# Molecular recognition of DNA polymerase III subunit psi by a minibinder

The target is DNA polymerase III subunit psi from the [Pasteurella] aerogenes-[Pasteurella] mairii-[Actinobacillus] rossii complex.

Target sequence: MPVATHIRLIIIAEQEITPQPLLSDILHSLNLQISDCLRIDFDFVPHLNLQHHVDYWLLSDNQEKIDRTLSQCPQVQHQWQSPAWQTLRQSPQAKRQLWQQMQKSH

Starting binder: GIYRTILQELIQRAQWLKIFLEGVEGNEKLRKDKLTKRIYKHYKRTFDEVLADIKIYTYKVKKYEGN

Co-folded model of the target and the binder:
């Protein structure tokens, strides 16, 4: 699938993360709107077709899955990793660790 | 119930907003960045609103759903 050139971030999770206020808050902290993002699951990654460099955010409690998937991601600019969405929502520590990665790439 | 679900979501948002705001406050490079300053000002206001809503929904959970 060709990825539109306005897409700046690809979000990869166990299941596509639906639009919701917490997601918007995290993205706005990076000066991103949800429309700047492609939200997919891990199984879709081999179907990506990119003409430009993008950032990636991979969400899973399974680090081996993250590592394997990231090696398949085309045109990587920056990447961030966190636990699965449900884990991240409930964990201030996971949120802090994600923010630290995002600051580093800033 | 619905009030407990809303409260849970507000708390989750408050956690991120607090981390972001404190992160900017503690980092000189971020404090000096024009775009970051604008986002910070907006989220300072949003954080205050979320905290106020947490108080409201905490009361509603206690009154209508029981602790």
């Amino acid at each position: 699938m060709p990825v539109a050139t306005h897409i700046r971030l690809i979000i990869i999770a166990e299941q596509e993360i639906t639009p919701q206020p917490l997601l918007s808050d995290i993205l706005h902290s990076l000066n991103l709107q949800i429309s700047d993002c492609l939200r997919i699951d891990f199984d879709f990654v081999p179907h990506l077709n990119l003409q430009h460099h993008v950032d990636y955010w991979l969400l899973s409690d399974n680090q081996e899955k993250i590592d394997r998937t990231l090696s398949q991601c085309p045109q990587v600019q920056h990447q961030w990793q966190s636990p699965a969405w449900q884990t991240l929502r409930q964990s201030p520590q996971a949120k802090r660790q994600l923010w630290q990665q995002m600051q580093k790439s800033h | 119930g619905i009030y407990r679900t809303i409260l849970q979501e507000l708390i989750q948002r408050a956690q991120w907003l607090k981390i972001f705001l404190e992160g900017v406050e503690g980092n000189e490079k971020l404090r000096k960045d024009k775009l970051t300053k604008r986002i910070y000002k907006h989220y300072k206001r949003t954080f205050d609103e979320v905290l106020a809503d947490i108080k409201i929904y905490t009361y509603k959970v206690k009154k209508y759903e029981g602790n």

All structures and binding effects described here are predicted by computation, not measured in a laboratory.

## The first helix and the Gln103 edge

The first variant changes binder Ile19 to Leu, at a first-helix position resting against the target's Lys95, Arg96 and Trp99. Predicted affinity is lower than for the starting design, which remains the running best. Leucine still touches Lys95 and Arg96 but meets Trp99 through a backbone hydrogen bond instead of packing. Moving the side chain's branch point may spoil its fit against the indole ring.

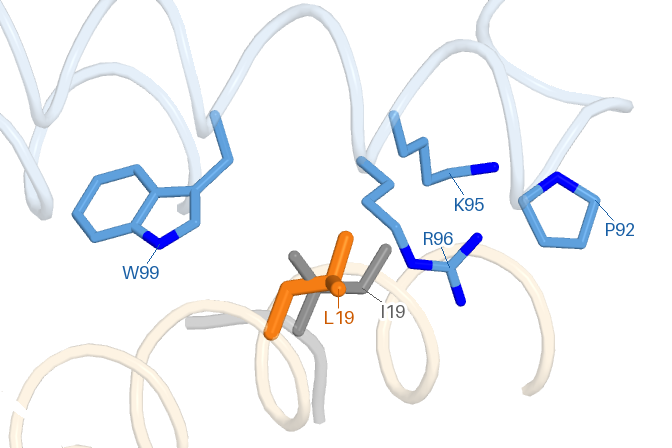
Ile19 to Leu beside Lys95, Arg96 and Trp99, with the old side chain gray, the new one orange and target residues blue. Each close-up shows one of several predicted models, with close polar atoms joined by dashes; the discussion ignores those that don't recur across predictions.

The next variant combines Gln15 to Met with Leu30 to Val. Gln15 touches target Pro92 and hydrogen-bonds to Lys95, while Leu30, in the second helix, leans on target Gln103. The pair scores far below the running best. Methionine keeps the packing without the hydrogen bond, valine hardly reaches Gln103, and binder Trp16 loses target Met102. Either replacement could be responsible.

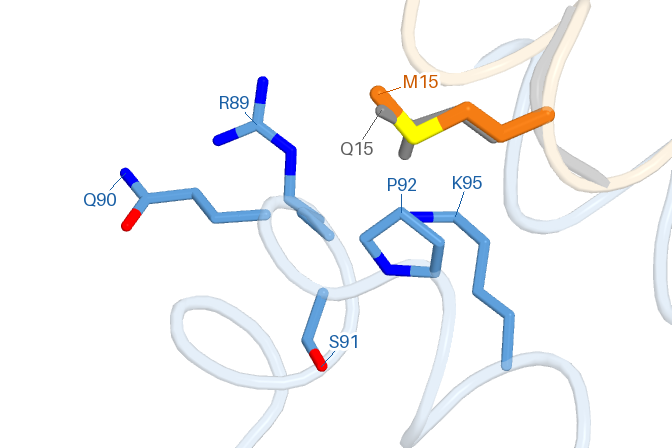
Gln15 to Met near target Pro92 and Lys95.

Changing Leu30 to Ala alone tests the same contact with Gln103. It is predicted to impair binding. Alanine has no lasting partner, and Trp16 again loses Met102, although binder Tyr43 gains target Ser29. A short side chain probably cannot span the gap at this edge.

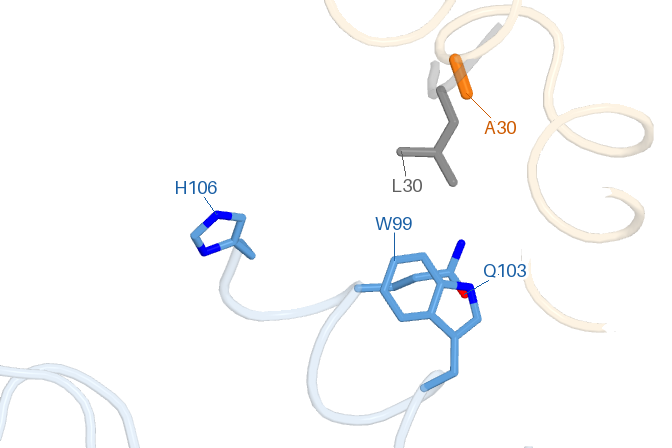
Leu30 to Ala near target Trp99 and Gln103.

Replacing Ile19 with Val trims a carbon from the side chain lying against Lys95, Arg96 and Trp99. The result is a predicted loss. Valine keeps these partners, while Trp16 parts from Met102. The smaller residue may fill the site less well, though the contacts offer no firm explanation.

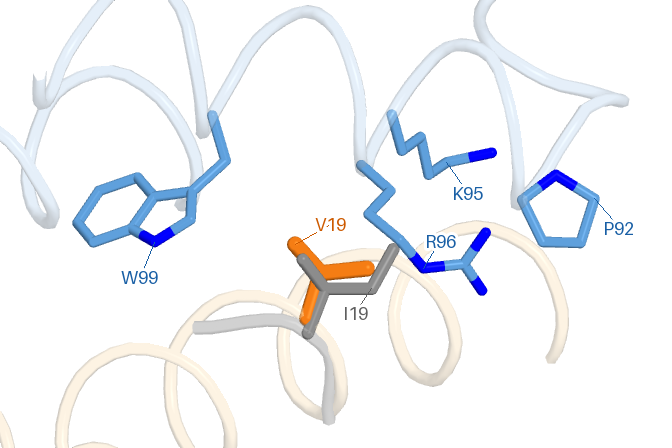
Ile19 to Val beside target Lys95, Arg96 and Trp99.

## Around Asn31 and Asp25

In the binder's third helix, Ile39 touches Asn31 of a target loop. Changing Ile39 to Ser leaves predicted affinity about the same, and the replacement is not kept. Serine hydrogen-bonds to Asn31, so a polar contact apparently can stand in for a nonpolar one here.

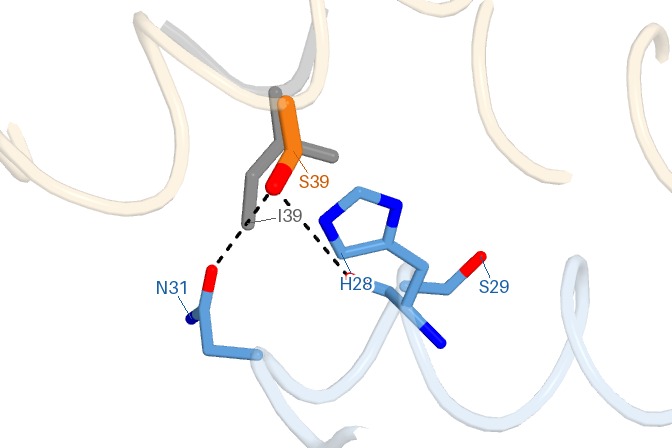
Ile39 to Ser near target His28, Ser29 and Asn31.

Another variant pairs Arg13 to Leu with Ile19 to His. Arg13 lies against target Pro21 and Leu22 and forms a salt bridge with Asp25, while Ile19 occupies its site by Trp99. The predicted loss is large. The binder cannot be placed reliably on the target, so its new contacts are unknown. Leucine cannot form the salt bridge, and histidine brings a polar ring to a packing site, but their effects cannot be separated.

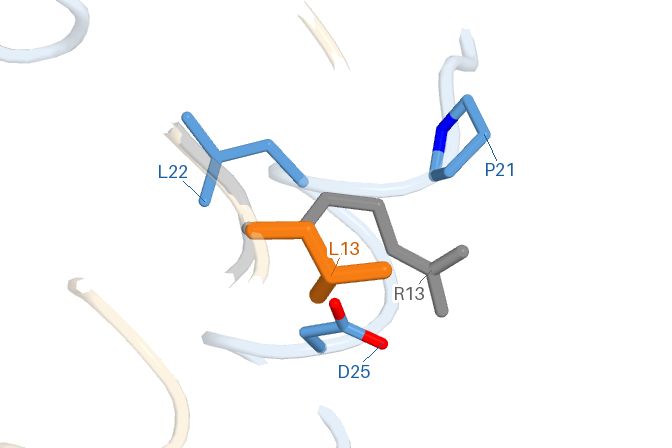
Arg13 to Leu near target Pro21, Leu22 and Asp25, with the variant superimposed on the earlier design's pose.

## The periphery and the Arg89 side

The next replacements are Asn27 to Ser and Lys37 to Gln. Asn27, in a binder loop, only grazes target Gln103, and Lys37, in the third helix, has no consistent target partner. Together they are predicted to improve binding, and this variant becomes the running best. Neither new residue holds a contact, but binder Lys29 gains a hydrogen bond to the backbone of target His106. The benefit may be indirect, through loop shape or overall charge, and cannot be assigned to either replacement.

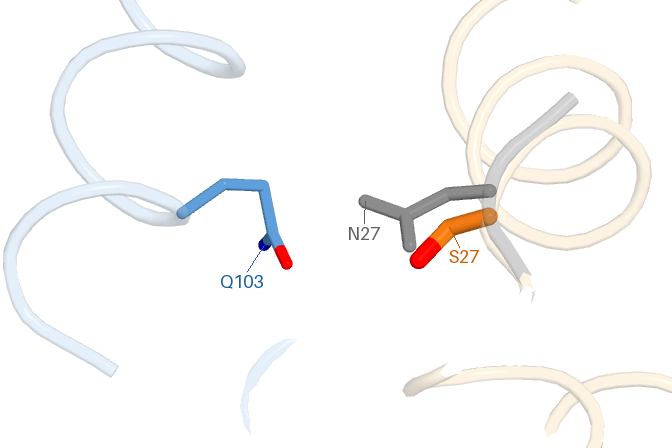
Asn27 to Ser near target Gln103.

Gln12 to Glu comes with Lys41 to Ala. Gln12, in the first helix, touches and hydrogen-bonds to target Arg89, whereas Lys41 makes no regular target contact. This variant scores level with the running best and is set aside. Glutamate forms a salt bridge with Arg89, which may be worth little more than the neutral hydrogen bond once the cost of shedding water is paid.

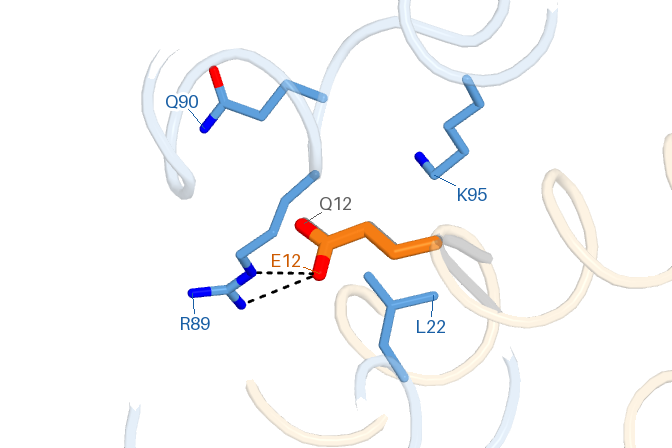
Gln12 to Glu near target Arg89 and Lys95.

Changing Gln12 to Arg and Gln15 to Phe replaces the glutamines that hydrogen-bond to target Arg89 and Lys95. Predicted affinity is lower. Arg12 puts positive charge beside Arg89, and Phe15 touches Pro92 and Lys95 without a hydrogen bond. Binder Glu9 gains a salt bridge with Arg89, but hydrogen bonds to target His28 and His106 disappear. Repulsion and lost polar pairing are both plausible causes.

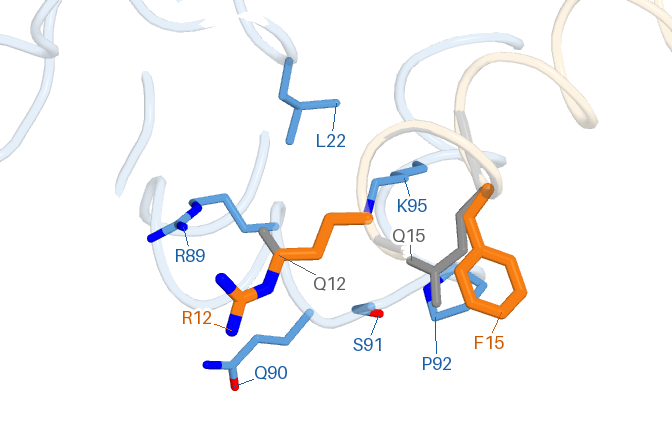
Gln12 to Arg and Gln15 to Phe near target Arg89, Pro92 and Lys95.

## The Trp99 surface

The following variant joins Glu9 to Lys with Ile19 to Met. Glu9 touches target Pro21, and Ile19 lies against Lys95, Arg96 and Trp99. The combination is predicted to diminish binding sharply, and no dependable bound arrangement emerges. Charge reversal within reach of Arg89 could contribute, as could exchanging a compact branched residue for a flexible one.

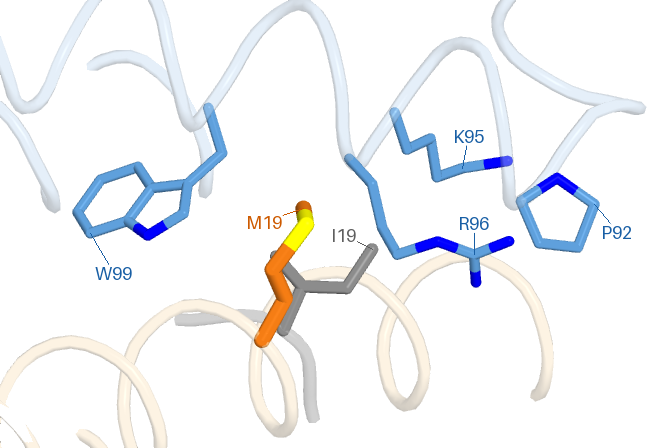
Ile19 to Met beside target Lys95, Arg96 and Trp99.

Phe20 to Tyr adds a hydroxyl to the binder ring that contacts target Ser29 and Trp99. The variant scores below the running best. Tyrosine keeps both partners, and Leu30 renews a contact with Gln103 that had lapsed, so the contacts do not explain the result. The hydroxyl gains no hydrogen bond to the target and may be costly to accommodate.

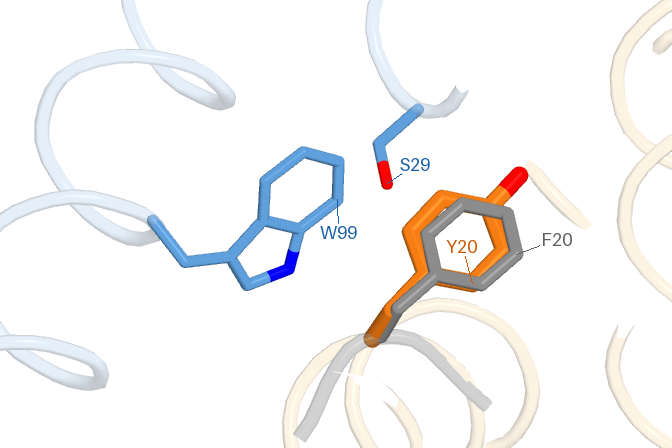
Phe20 to Tyr near target Ser29 and Trp99.

Ile19 to Thr and Phe20 to Ala together shrink neighbors that share Trp99, with Ile19 also touching Lys95 and Arg96, and Phe20 touching Ser29. Predicted affinity is essentially unchanged, and the running best stands. Thr19 retains Arg96 and Trp99, while Ala20 retains only Trp99. Binder Trp16 loses Ser29 and Leu17 loses Asp25, but Ile39 gains His28 and Ser29, and Tyr43 hydrogen-bonds to the Ser29 backbone. Closer approach by the third helix may offset what the first gives up.

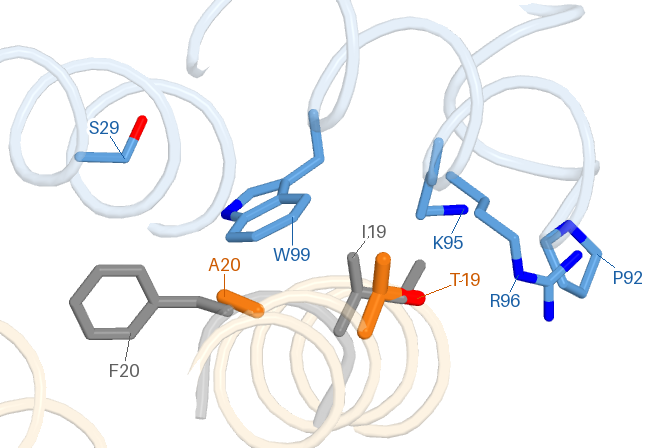
Ile19 to Thr and Phe20 to Ala near target Ser29, Arg96 and Trp99.

## His28 and the polar rim

Tyr43 to Gln replaces a third-helix ring that lies against target Asp25 and His28 and hydrogen-bonds to the latter. The predicted gain is large, making this the running best. Glutamine still touches His28 and hydrogen-bonds to both Ser29 and the Asp25 backbone. Elsewhere, Ile19 gains Pro92, Leu30 meets Gln103 and Ile39 reaches His28, while the bond from Lys29 to His106 is lost. A slim amide that can donate and accept hydrogen bonds probably suits this polar surface and lets the helices settle closer.

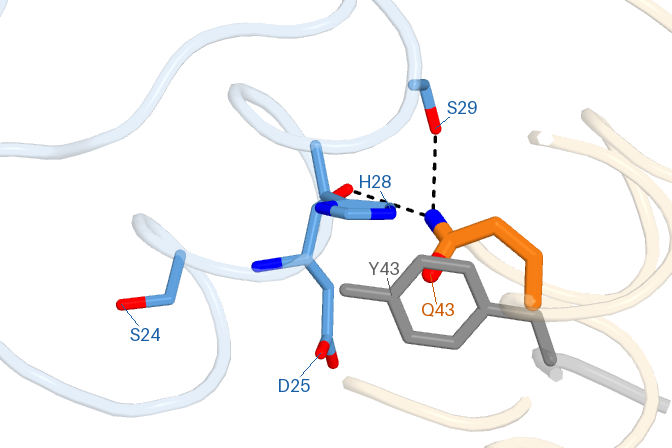
Tyr43 to Gln near target Asp25, His28 and Ser29.

Next, Gln15 to Glu accompanies Arg38 to Ala. Gln15 touches Pro92 and hydrogen-bonds to Lys95, while Arg38 has no persistent target contact. The predicted effect is neutral, and neither is carried forward. Glutamate preserves the packing and forms a salt bridge with Lys95. As at position 12, an acid seems to serve about as well as an amide.

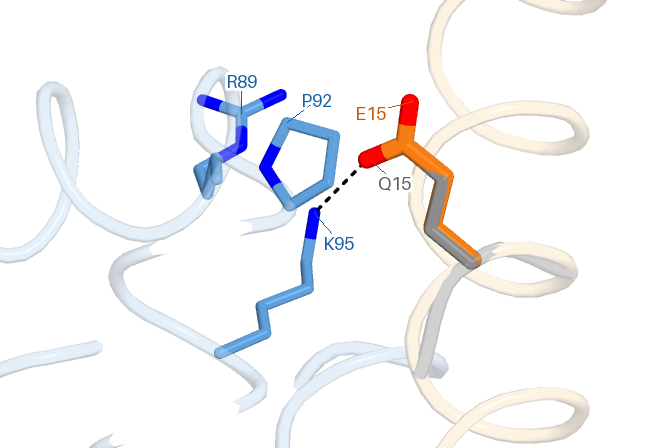
Gln15 to Glu near target Pro92 and Lys95.

Leu30 to Met revisits the binder's contact with target Gln103. It scores about even with the running best, so leucine stays. Methionine maintains the contact that valine and alanine could not, suggesting that reach matters more here than exact shape.

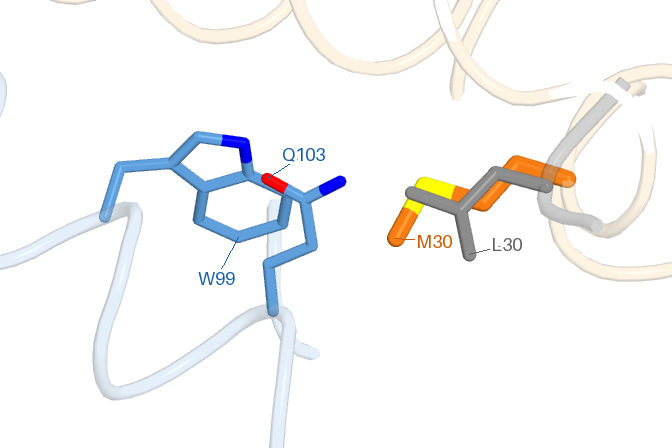
Leu30 to Met near target Trp99 and Gln103.

Another variant changes Leu17 to Arg and Leu35 to Arg. Leu17 rests against target Asp25, and Leu35 only brushes Asn31. The pair is predicted to impair binding. Arg17 forms a salt bridge with Asp25, while Arg35 touches Asn31 but approaches the like charge of target Arg8. A hydrogen bond to target His28 shifts from binder His42 to Gln43. Repulsion may outweigh the new bridge, or Arg17 may compete with Arg13 for Asp25.

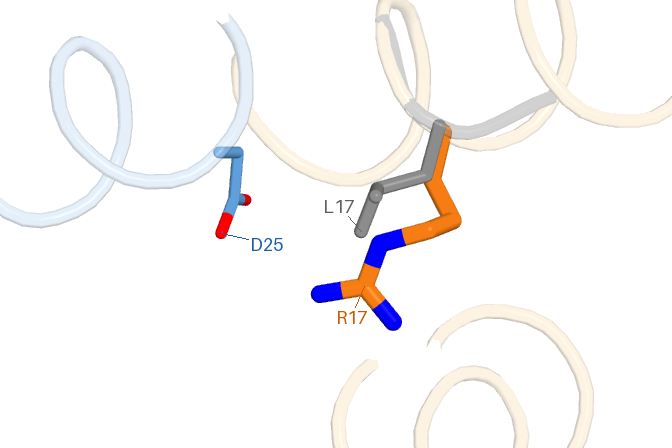
Leu17 to Arg beside target Asp25.

Gln12 to Asp is combined with Ile19 to Gln. Gln12 hydrogen-bonds to Arg89, and Ile19 now contacts Pro92, Lys95, Arg96 and Trp99. Predicted affinity is lower, so neither is retained. Asp12 forms a salt bridge with Arg89, and Gln19 hydrogen-bonds to the backbone of Lys95 and Arg96 but loses Pro92 and Trp99. Binder contacts with Gln103 and His28 also lapse. Lost nonpolar packing is a plausible cause, though the shorter reach of aspartate may contribute.

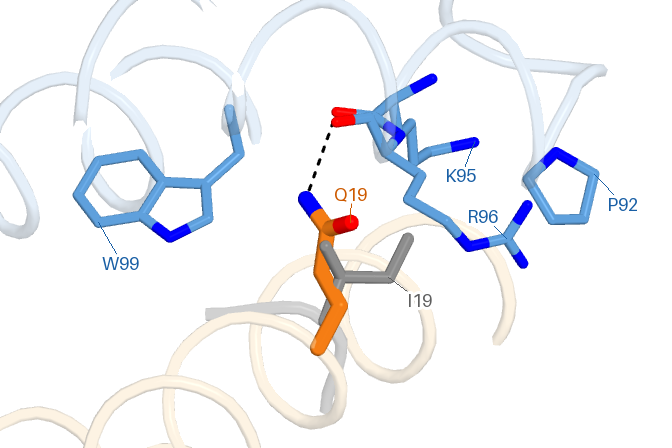
Ile19 to Gln near target Pro92, Lys95, Arg96 and Trp99.

## What the target asks of a binder

The best design overall carries Asn27 to Ser, Lys37 to Gln and Tyr43 to Gln. It scores far above the starting design, and its interface is predicted with confidence.

Final binder: GIYRTILQELIQRAQWLKIFLEGVEGSEKLRKDKLTQRIYKHQKRTFDEVLADIKIYTYKVKKYEGN

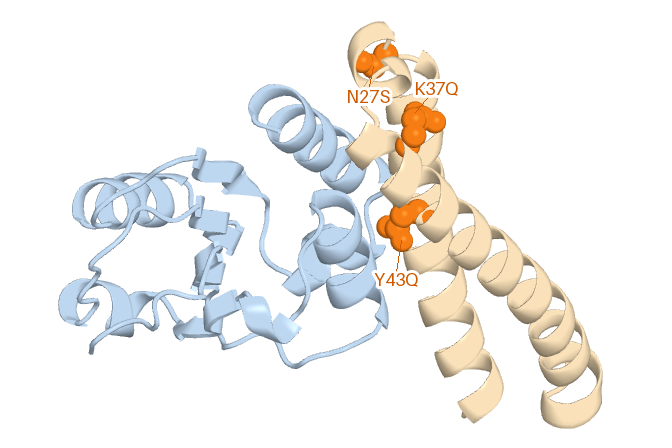
The final complex, with the target pale blue, the binder pale orange and side chains that differ from the start shown as orange spheres.

The predictions favor a nonpolar center on the binder's first helix. Trp16, never replaced, lies among target Asp25, Ile26, Lys95, Leu98 and Trp99 and hydrogen-bonds to Ser29. Beside it, isoleucine is preferred to leucine or valine at position 19, and phenylalanine to tyrosine at 20, although the smaller pair of Thr19 and Ala20 is tolerated. Position 30 favors the reach of leucine or methionine toward Gln103.

Around this center, the predictions favor matched polar groups: glutamine or glutamate at 12 and 15, facing target Arg89 and Lys95, with Arg13 retained opposite Asp25. The clearest preference is for glutamine over tyrosine at 43, bonding to Ser29 and the Asp25 backbone while binder His42 engages His28. Position 39 accepts isoleucine or serine, and Ser27 and Gln37 are favored as a pair.

The features to avoid, with several seen only in combination, are positive charge near target Arg89 or Arg8, short residues at 30, and replacements that give up polar pairing with Lys95 or Asp25. No variant that adds a salt bridge is predicted to improve binding, so fit appears to matter more than extra charge.